# Fitting a minibinder to ChaB

The site on ChaB, a putative cation transport regulator, poses a problem of mixed chemistry: tryptophan rings and other nonpolar groups lie among lysines and acidic side chains. A binder has to cover the greasy surface while leaving nearby charges either a partner or access to water.

Target sequence: MPYKDNASLPDAVQHVLPEHAQAIYREAFNHAWEEYKHASDRRGDQGREETAHKVAWSAVKQTYKKGDDDKWHPK

Starting binder, 76 residues: SLSEKEIMKLLRETLVKVYKKKGMSEKKASEKASVTAAYVFAMADEKEVRVVEKKLEKSTPEEVAEYILKFMKSHD

Backbone model:
């Protein structure tokens, strides 16, 4: 399900990502969620949410890295 | 061996069971499990995916969840 703001992101995401990375996550998730809309209509959506989360993590990983404090920081 | 999609689905289902047993609501457990399984498969290479598959086959749900926590800590 798409996220309308950073506050609606899962707690697991909000706890580790700074606000800018949360925006990246949310935008990538929402775009992937919409991208898989038609595929789920044809095949059944057993992986739409997980796939969108995977895309979102991959997008964050492009410009952020996890630090020793278990928080993500700019590369 | 199972496909990546099948392994991710099994991991998610296993994590849901563990999180619910620890007191999370169905909704929160499902959400956390989806985020966590996706994290693992965004970060894992092919060898690590096979390790996850083996853990799912050979270990209890609690042991799987412990392995996943260690995986997440090791991918700094």
């Amino acid at each position: 399900m798409p996220y309308k703001d950073n506050a609606s992101l899962p707690d697991a995401v909000q706890h580790v990502l700074p606000e800018h990375a949360q925006a990246i996550y949310r935008e990538a998730f929402n775009h992937a969620w919409e991208e898989y809309k038609h595929a789920s209509d044809r095949r059944g959506d057993q992986g739409r949410e997980e796939t969108a989360h995977k895309v979102a993590w991959s997008a964050v990983k492009q410009t952020y890295k996890k630090g020793d404090d278990d928080k993500w920081h700019p590369k | 061996s199972l496909s990546e999609k099948e392994i991710m689905k099994l991991l998610r289902e296993t994590l849901v069971k563990v999180y619910k047993k620890k007191g999370m609501s169905e909704k929160k457990a499902s959400e956390k499990a989806s985020v966590t399984a996706a994290y693992v498969f965004a970060m894992a290479d092919e060898k690590e995916v096979r390790v996850v598959e083996k853990k799912l086959e050979k270990s209890t749900p609690e042991e799987v969840a412990e392995y996943i926590l260690k995986f997440m800590k090791s991918h700094d």

All structures and outcomes here are computed predictions, and none has been checked by experiment. Each trial makes one edit to the incumbent, the best binder design so far, and is judged against it.

## Trial 1: Ile7Val

Should we worry that Ile7Val might harm binding? Yes, binding is predicted to worsen. Position 7, in the binder's first helix, makes no steady contact with the target as either residue, so the contacts do not explain the loss.

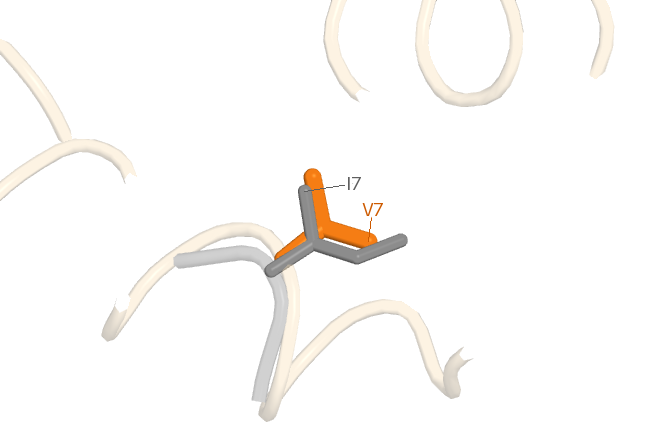
Ile7Val, with the old side chain gray and the new one orange; target residues, blue in close-ups, are too distant to appear here. Each close-up shows one of several predicted models, with close polar atoms joined by dashes; the text counts only contacts that most of the models share.

## Trial 2: Phe41Tyr

What is the expected affinity change for Phe41Tyr? A large decrease. Phe41, in the binder's second helix, only grazes the target's Lys54, and with tyrosine the binder cannot be placed with confidence. The added hydroxyl may be poorly accommodated here.

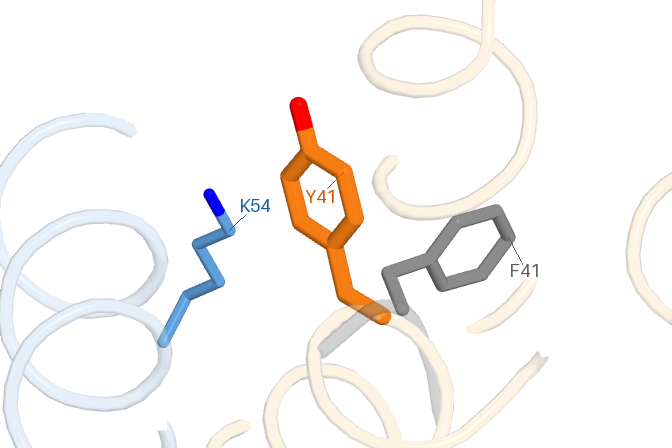
Phe41Tyr beside the target's Lys54.

## Trial 3: Ser34Tyr

Would Ser34Tyr likely compromise the binder's hold? Yes, the predicted hold is far weaker. Ser34, in the binder's second helix, rests against the target's Glu49, whereas the variant has no reliable bound arrangement. The ring plausibly needs more room than this spot offers.

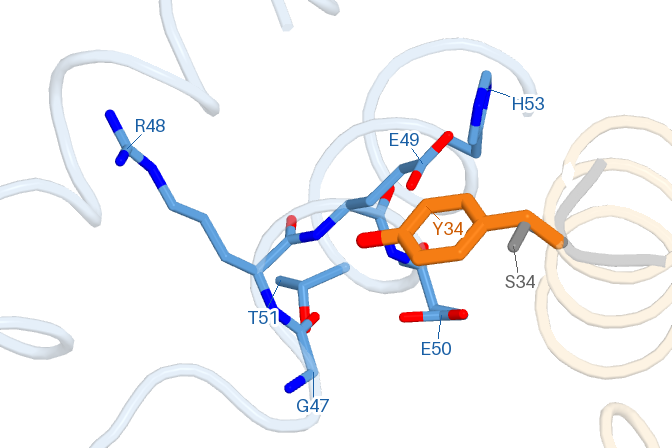
Ser34Tyr laid onto the earlier design's pose, with the target's Gly47 through Thr51 and His53.

## Trial 4: Tyr39Glu

Is Tyr39Glu bad news for binding? No, the prediction is good news, and the variant becomes the incumbent. Tyr39, in the binder's second helix, lies against the target's Trp57 and Trp72. Glutamate keeps both contacts and adds a salt bridge to the target's Lys66, the likely source of the gain.

Elsewhere, the binder's Val35 and Ala42 gain contact with the target's Ala12 and Trp57, respectively. Its Met43 leaves the target's Lys61, and its Met72 loses a backbone hydrogen bond to Lys66.

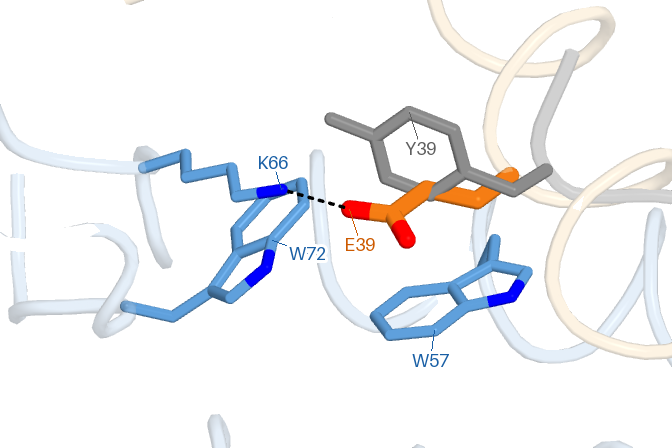
Tyr39Glu with the target's Trp57, Lys66 and Trp72.

## Trial 5: Arg12His

Does Arg12His compromise binding? Yes, modelled binding suffers badly. Arg12, in the binder's first helix, lies along the target's Glu50 and forms a salt bridge with it. Histidine instead hydrogen-bonds to the target's Gln46 and Glu50. Its short, rigid ring may fit less well than a flexible chain.

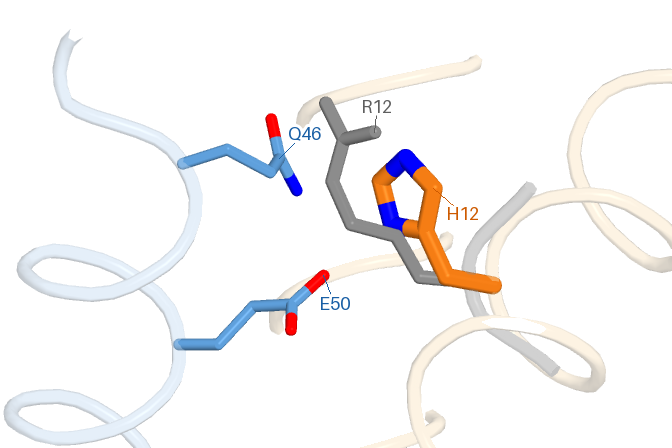
Arg12His with the target's Gln46 and Glu50.

## Trial 6: Phe41Met

The Phe41Met variant binds better than the incumbent: agree or disagree? Agree, it is predicted to bind better, and the edit is carried forward. In this design both side chains touch the target's Lys54, but with methionine the binder's Glu39 gains a hydrogen bond to the target's Trp72. A flexible nonpolar chain may let the helix settle more comfortably.

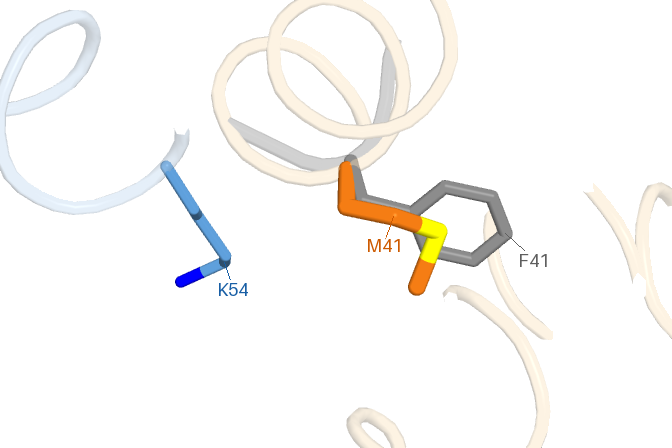
Phe41Met beside the target's Lys54.

## Trial 7: Ala38Gly

How is affinity expected to change with Ala38Gly? It should increase, and the edit joins the incumbent. Ala38, in the binder's second helix, presses on the target's His53 and Lys54; glycine only brushes these and the neighboring Glu50 and Trp57.

The binder's Met8 gains contact with the target's Thr51, while its Val35 and Glu39 lose touch with the target's Ala12 and Trp72, respectively. Removing the methyl may relieve crowding, though the contacts alone do not account for the gain.

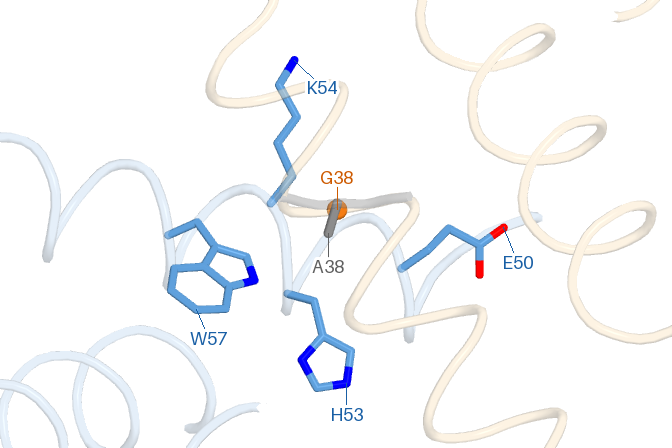
Ala38Gly with the target's Glu50, His53, Lys54 and Trp57.

## Trial 8: Met41Phe

Would Met41Phe likely loosen the binder's grip? Unlikely; the predicted grip is about the same, and the incumbent keeps methionine. Either residue sits against the target's Lys54. Methionine's earlier advantage seems to depend on its surroundings, since it fades once the binder carries Gly38.

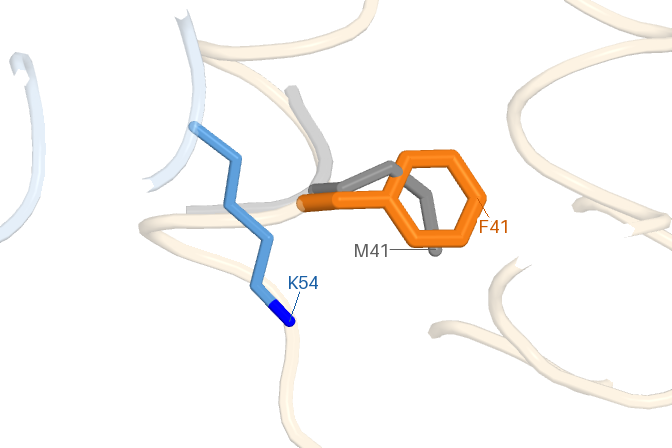
Met41Phe beside the target's Lys54.

## Trial 9: Lys73Gln

Is Lys73Gln bad news for binding? No, it is predicted to be neither good nor bad, so lysine stays. Lys73, in the binder's fourth helix, forms a salt bridge with the target's Asp70, while glutamine makes no lasting contact. The pair may be worth little because water competes for both charges.

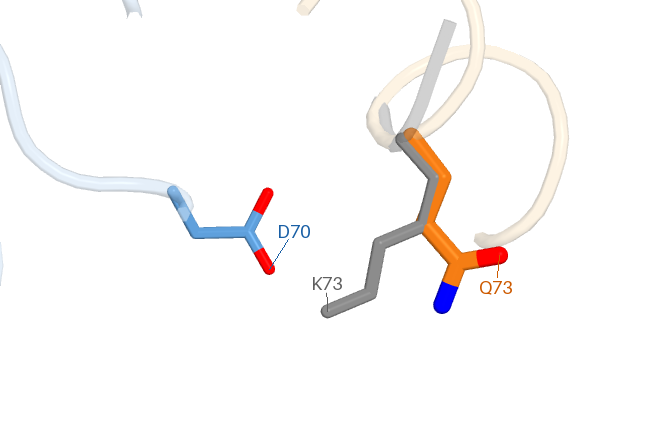
Lys73Gln with the target's Asp70.

## Trial 10: Lys73Phe

Does Lys73Phe compromise binding? No, computed binding is intact, though no better. The ring gives up the salt bridge and merely skims the target's Asp70. With two very different replacements tolerated, this position probably contributes little.

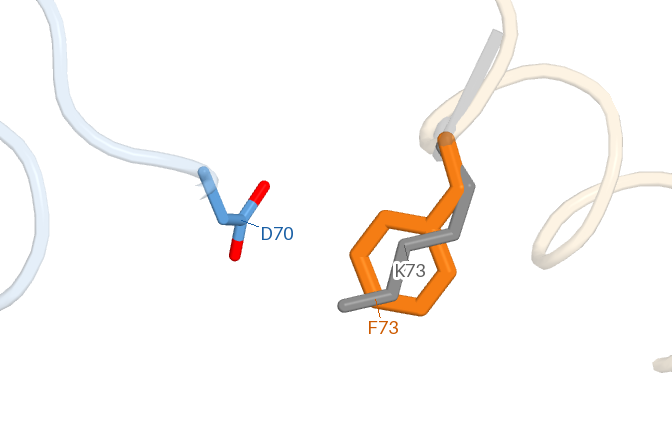
Lys73Phe with the target's Asp70.

## Trial 11: Glu31Arg

Glu31Arg improves on the incumbent: agree or disagree? Disagree; predicted binding is far worse. Position 31, in the binder's second helix, contacts the target's Pro10 before and after, and the binder's Asp76 now comes near the like-charged Asp68 of the target. Charge reversal or extra length at position 31 may be responsible, but the contacts leave the cause unclear.

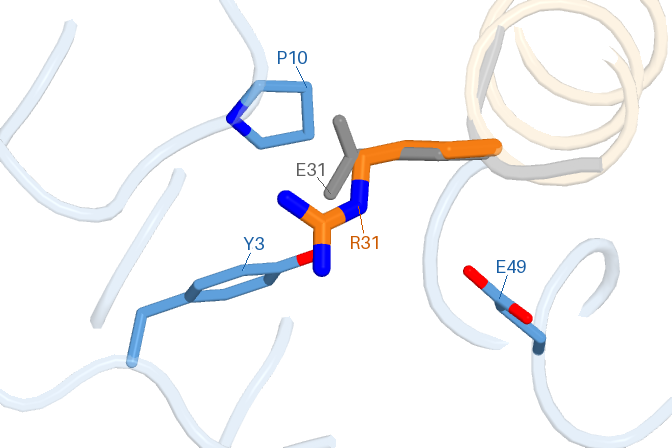
Glu31Arg with the target's Tyr3, Pro10 and Glu49.

## Trial 12: Met43Gln

Is there reason to fear that Met43Gln wrecks binding? No, it seems to leave modelled binding alone, and the incumbent stands. Met43, in the binder's second helix, touches the target's Lys61 and Trp72. Glutamine, polar but similar in length, keeps only the Trp72 contact, which is apparently enough.

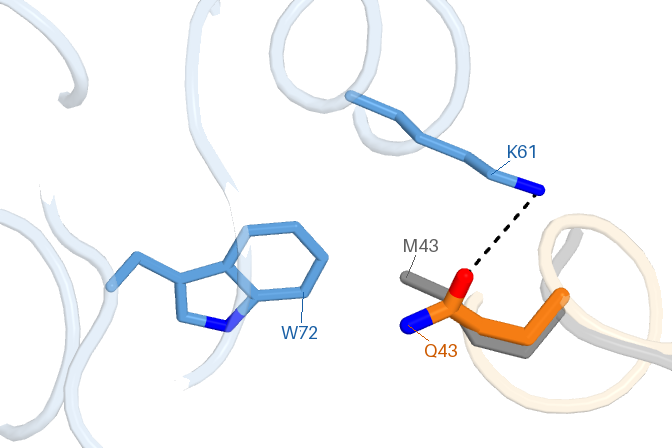
Met43Gln with the target's Lys61 and Trp72.

## Trial 13: Glu4Leu

What affinity change is expected from Glu4Leu? None to speak of, so glutamate stays. Glu4, in the binder's first helix, forms a salt bridge with the target's Lys54, while leucine finds no steady partner. The binder's Asp76 again approaches the target's Asp68, which suggests that this repulsion alone does not explain the Glu31Arg result.

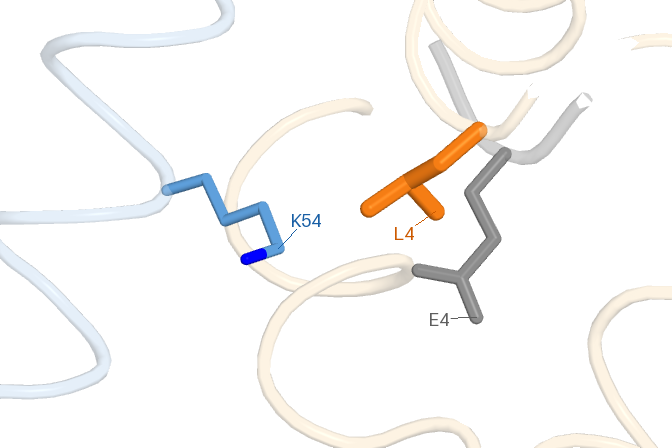
Glu4Leu with the target's Lys54.

## Trial 14: Val35Ile

Would Val35Ile likely compromise the hold on the target? Unlikely; the computed hold stays much the same, and valine remains. Val35, in the binder's second helix, nestles among the target's Pro10, Val13, His53 and Trp57, with a backbone hydrogen bond to Trp57. Isoleucine preserves all of this, so the largely nonpolar pocket seems to accept an extra carbon without rewarding it.

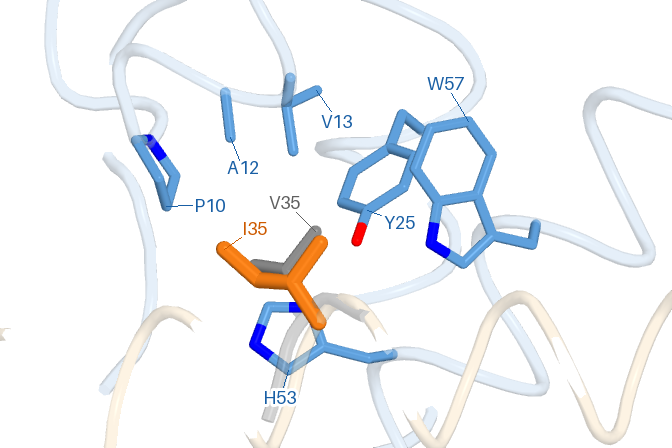
Val35Ile among the target's Pro10, Ala12, Val13, Tyr25, His53 and Trp57.

## Trial 15: Met24Leu

Does Met24Leu spell trouble for binding? No, the prediction is about level, and the edit is not kept. Position 24 lies in a binder loop, where neither nonpolar side chain steadily engages the target.

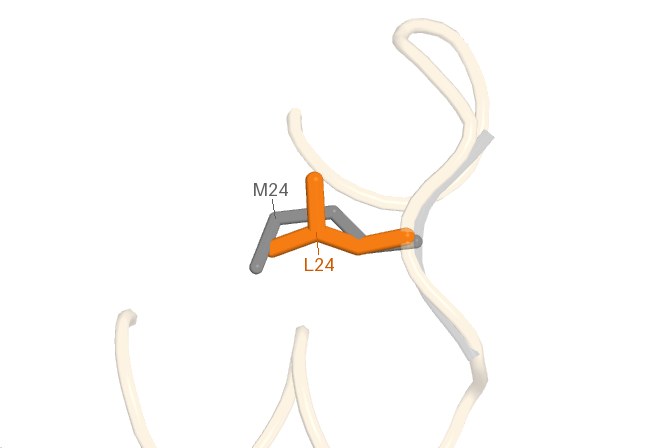
Met24Leu, with no target residue near enough to be drawn.

## Trial 16: Arg12Gln

Is binding compromised by Arg12Gln? No, it is predicted to be about unchanged, and arginine stays. Glutamine still lies against the target's Glu50 but loses the salt bridge, while the binder's Lys9 forms one with Glu50 and may compensate. Lost charge at position 12 therefore seems insufficient to explain the histidine result.

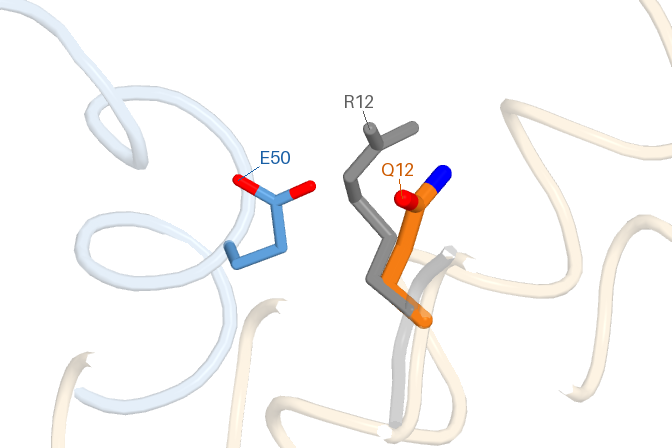
Arg12Gln with the target's Glu50.

## Trial 17: Val35Glu

The Val35Glu variant is a better binder than the incumbent: agree or disagree? Disagree; it is predicted to bind far worse. Valine's fit against the target's Pro10, Val13, His53 and Trp57 gives way to a complex that cannot be modelled confidently. Burying a carboxylate there probably strips away its water with little in return.

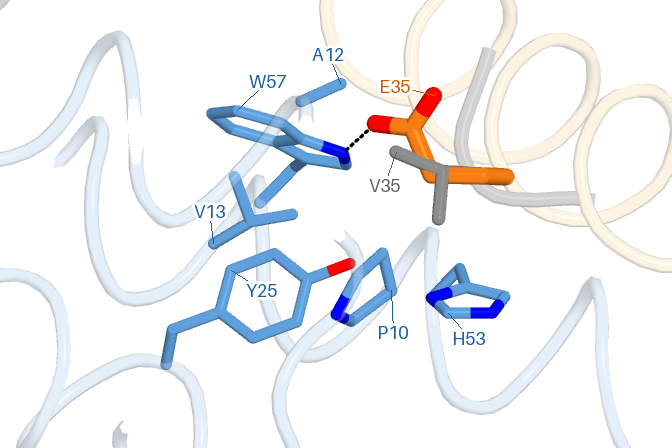
Val35Glu among the target's Pro10, Ala12, Val13, Tyr25, His53 and Trp57.

## Trial 18: Glu4Asp

Should we worry that Glu4Asp might spoil binding? No, predicted binding hardly moves, and the incumbent stands. Aspartate keeps the charge but loses the salt bridge to the target's Lys54, presumably through its shorter reach. As with leucine, the bridge appears dispensable.

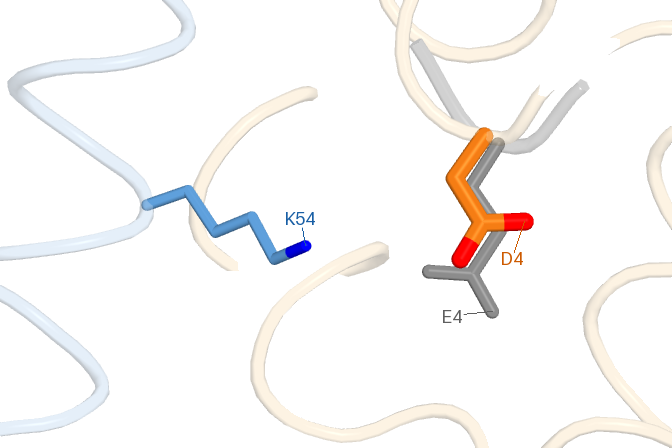
Glu4Asp with the target's Lys54.

## Ala38Gly, Tyr39Glu and Phe41Met together

The best design carries these three edits, all in the second helix. It is predicted to bind far better than the starting design, and its interface is modelled with confidence.

Final binder: SLSEKEIMKLLRETLVKVYKKKGMSEKKASEKASVTAGEVMAMADEKEVRVVEKKLEKSTPEEVAEYILKFMKSHD

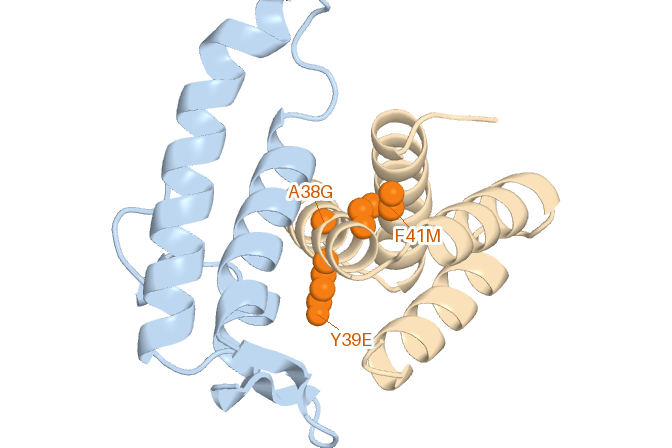
The final complex, with ChaB pale blue, the binder pale orange and the changes Ala38Gly, Tyr39Glu and Phe41Met as orange spheres.

## What ChaB wants from a binder

The predictions favor an interface carried by the binder's second helix. Position 35 suits a branched nonpolar residue, valine or isoleucine, in the pocket beside the target's Trp57. Position 39 favors glutamate, which lies against that ring and pairs with the target's Lys66. Small residues fit at 34 and 38, with serine preferred to tyrosine and glycine to alanine. Position 41 favors methionine against the target's Lys54, although phenylalanine does about as well alongside the binder's Gly38.

In the first helix, position 12 suits a flexible arginine or glutamine against the target's Glu50. The salt bridges from the binder's Glu4 and Lys73 can each be lost at little predicted cost, and position 43 tolerates glutamine.

The predictions weigh most heavily against glutamate at binder position 35, tyrosine at 34 or 41, histidine at 12 and arginine at 31. They also disfavor shortening the binder's Ile7 to valine, even though it makes no steady contact with the target.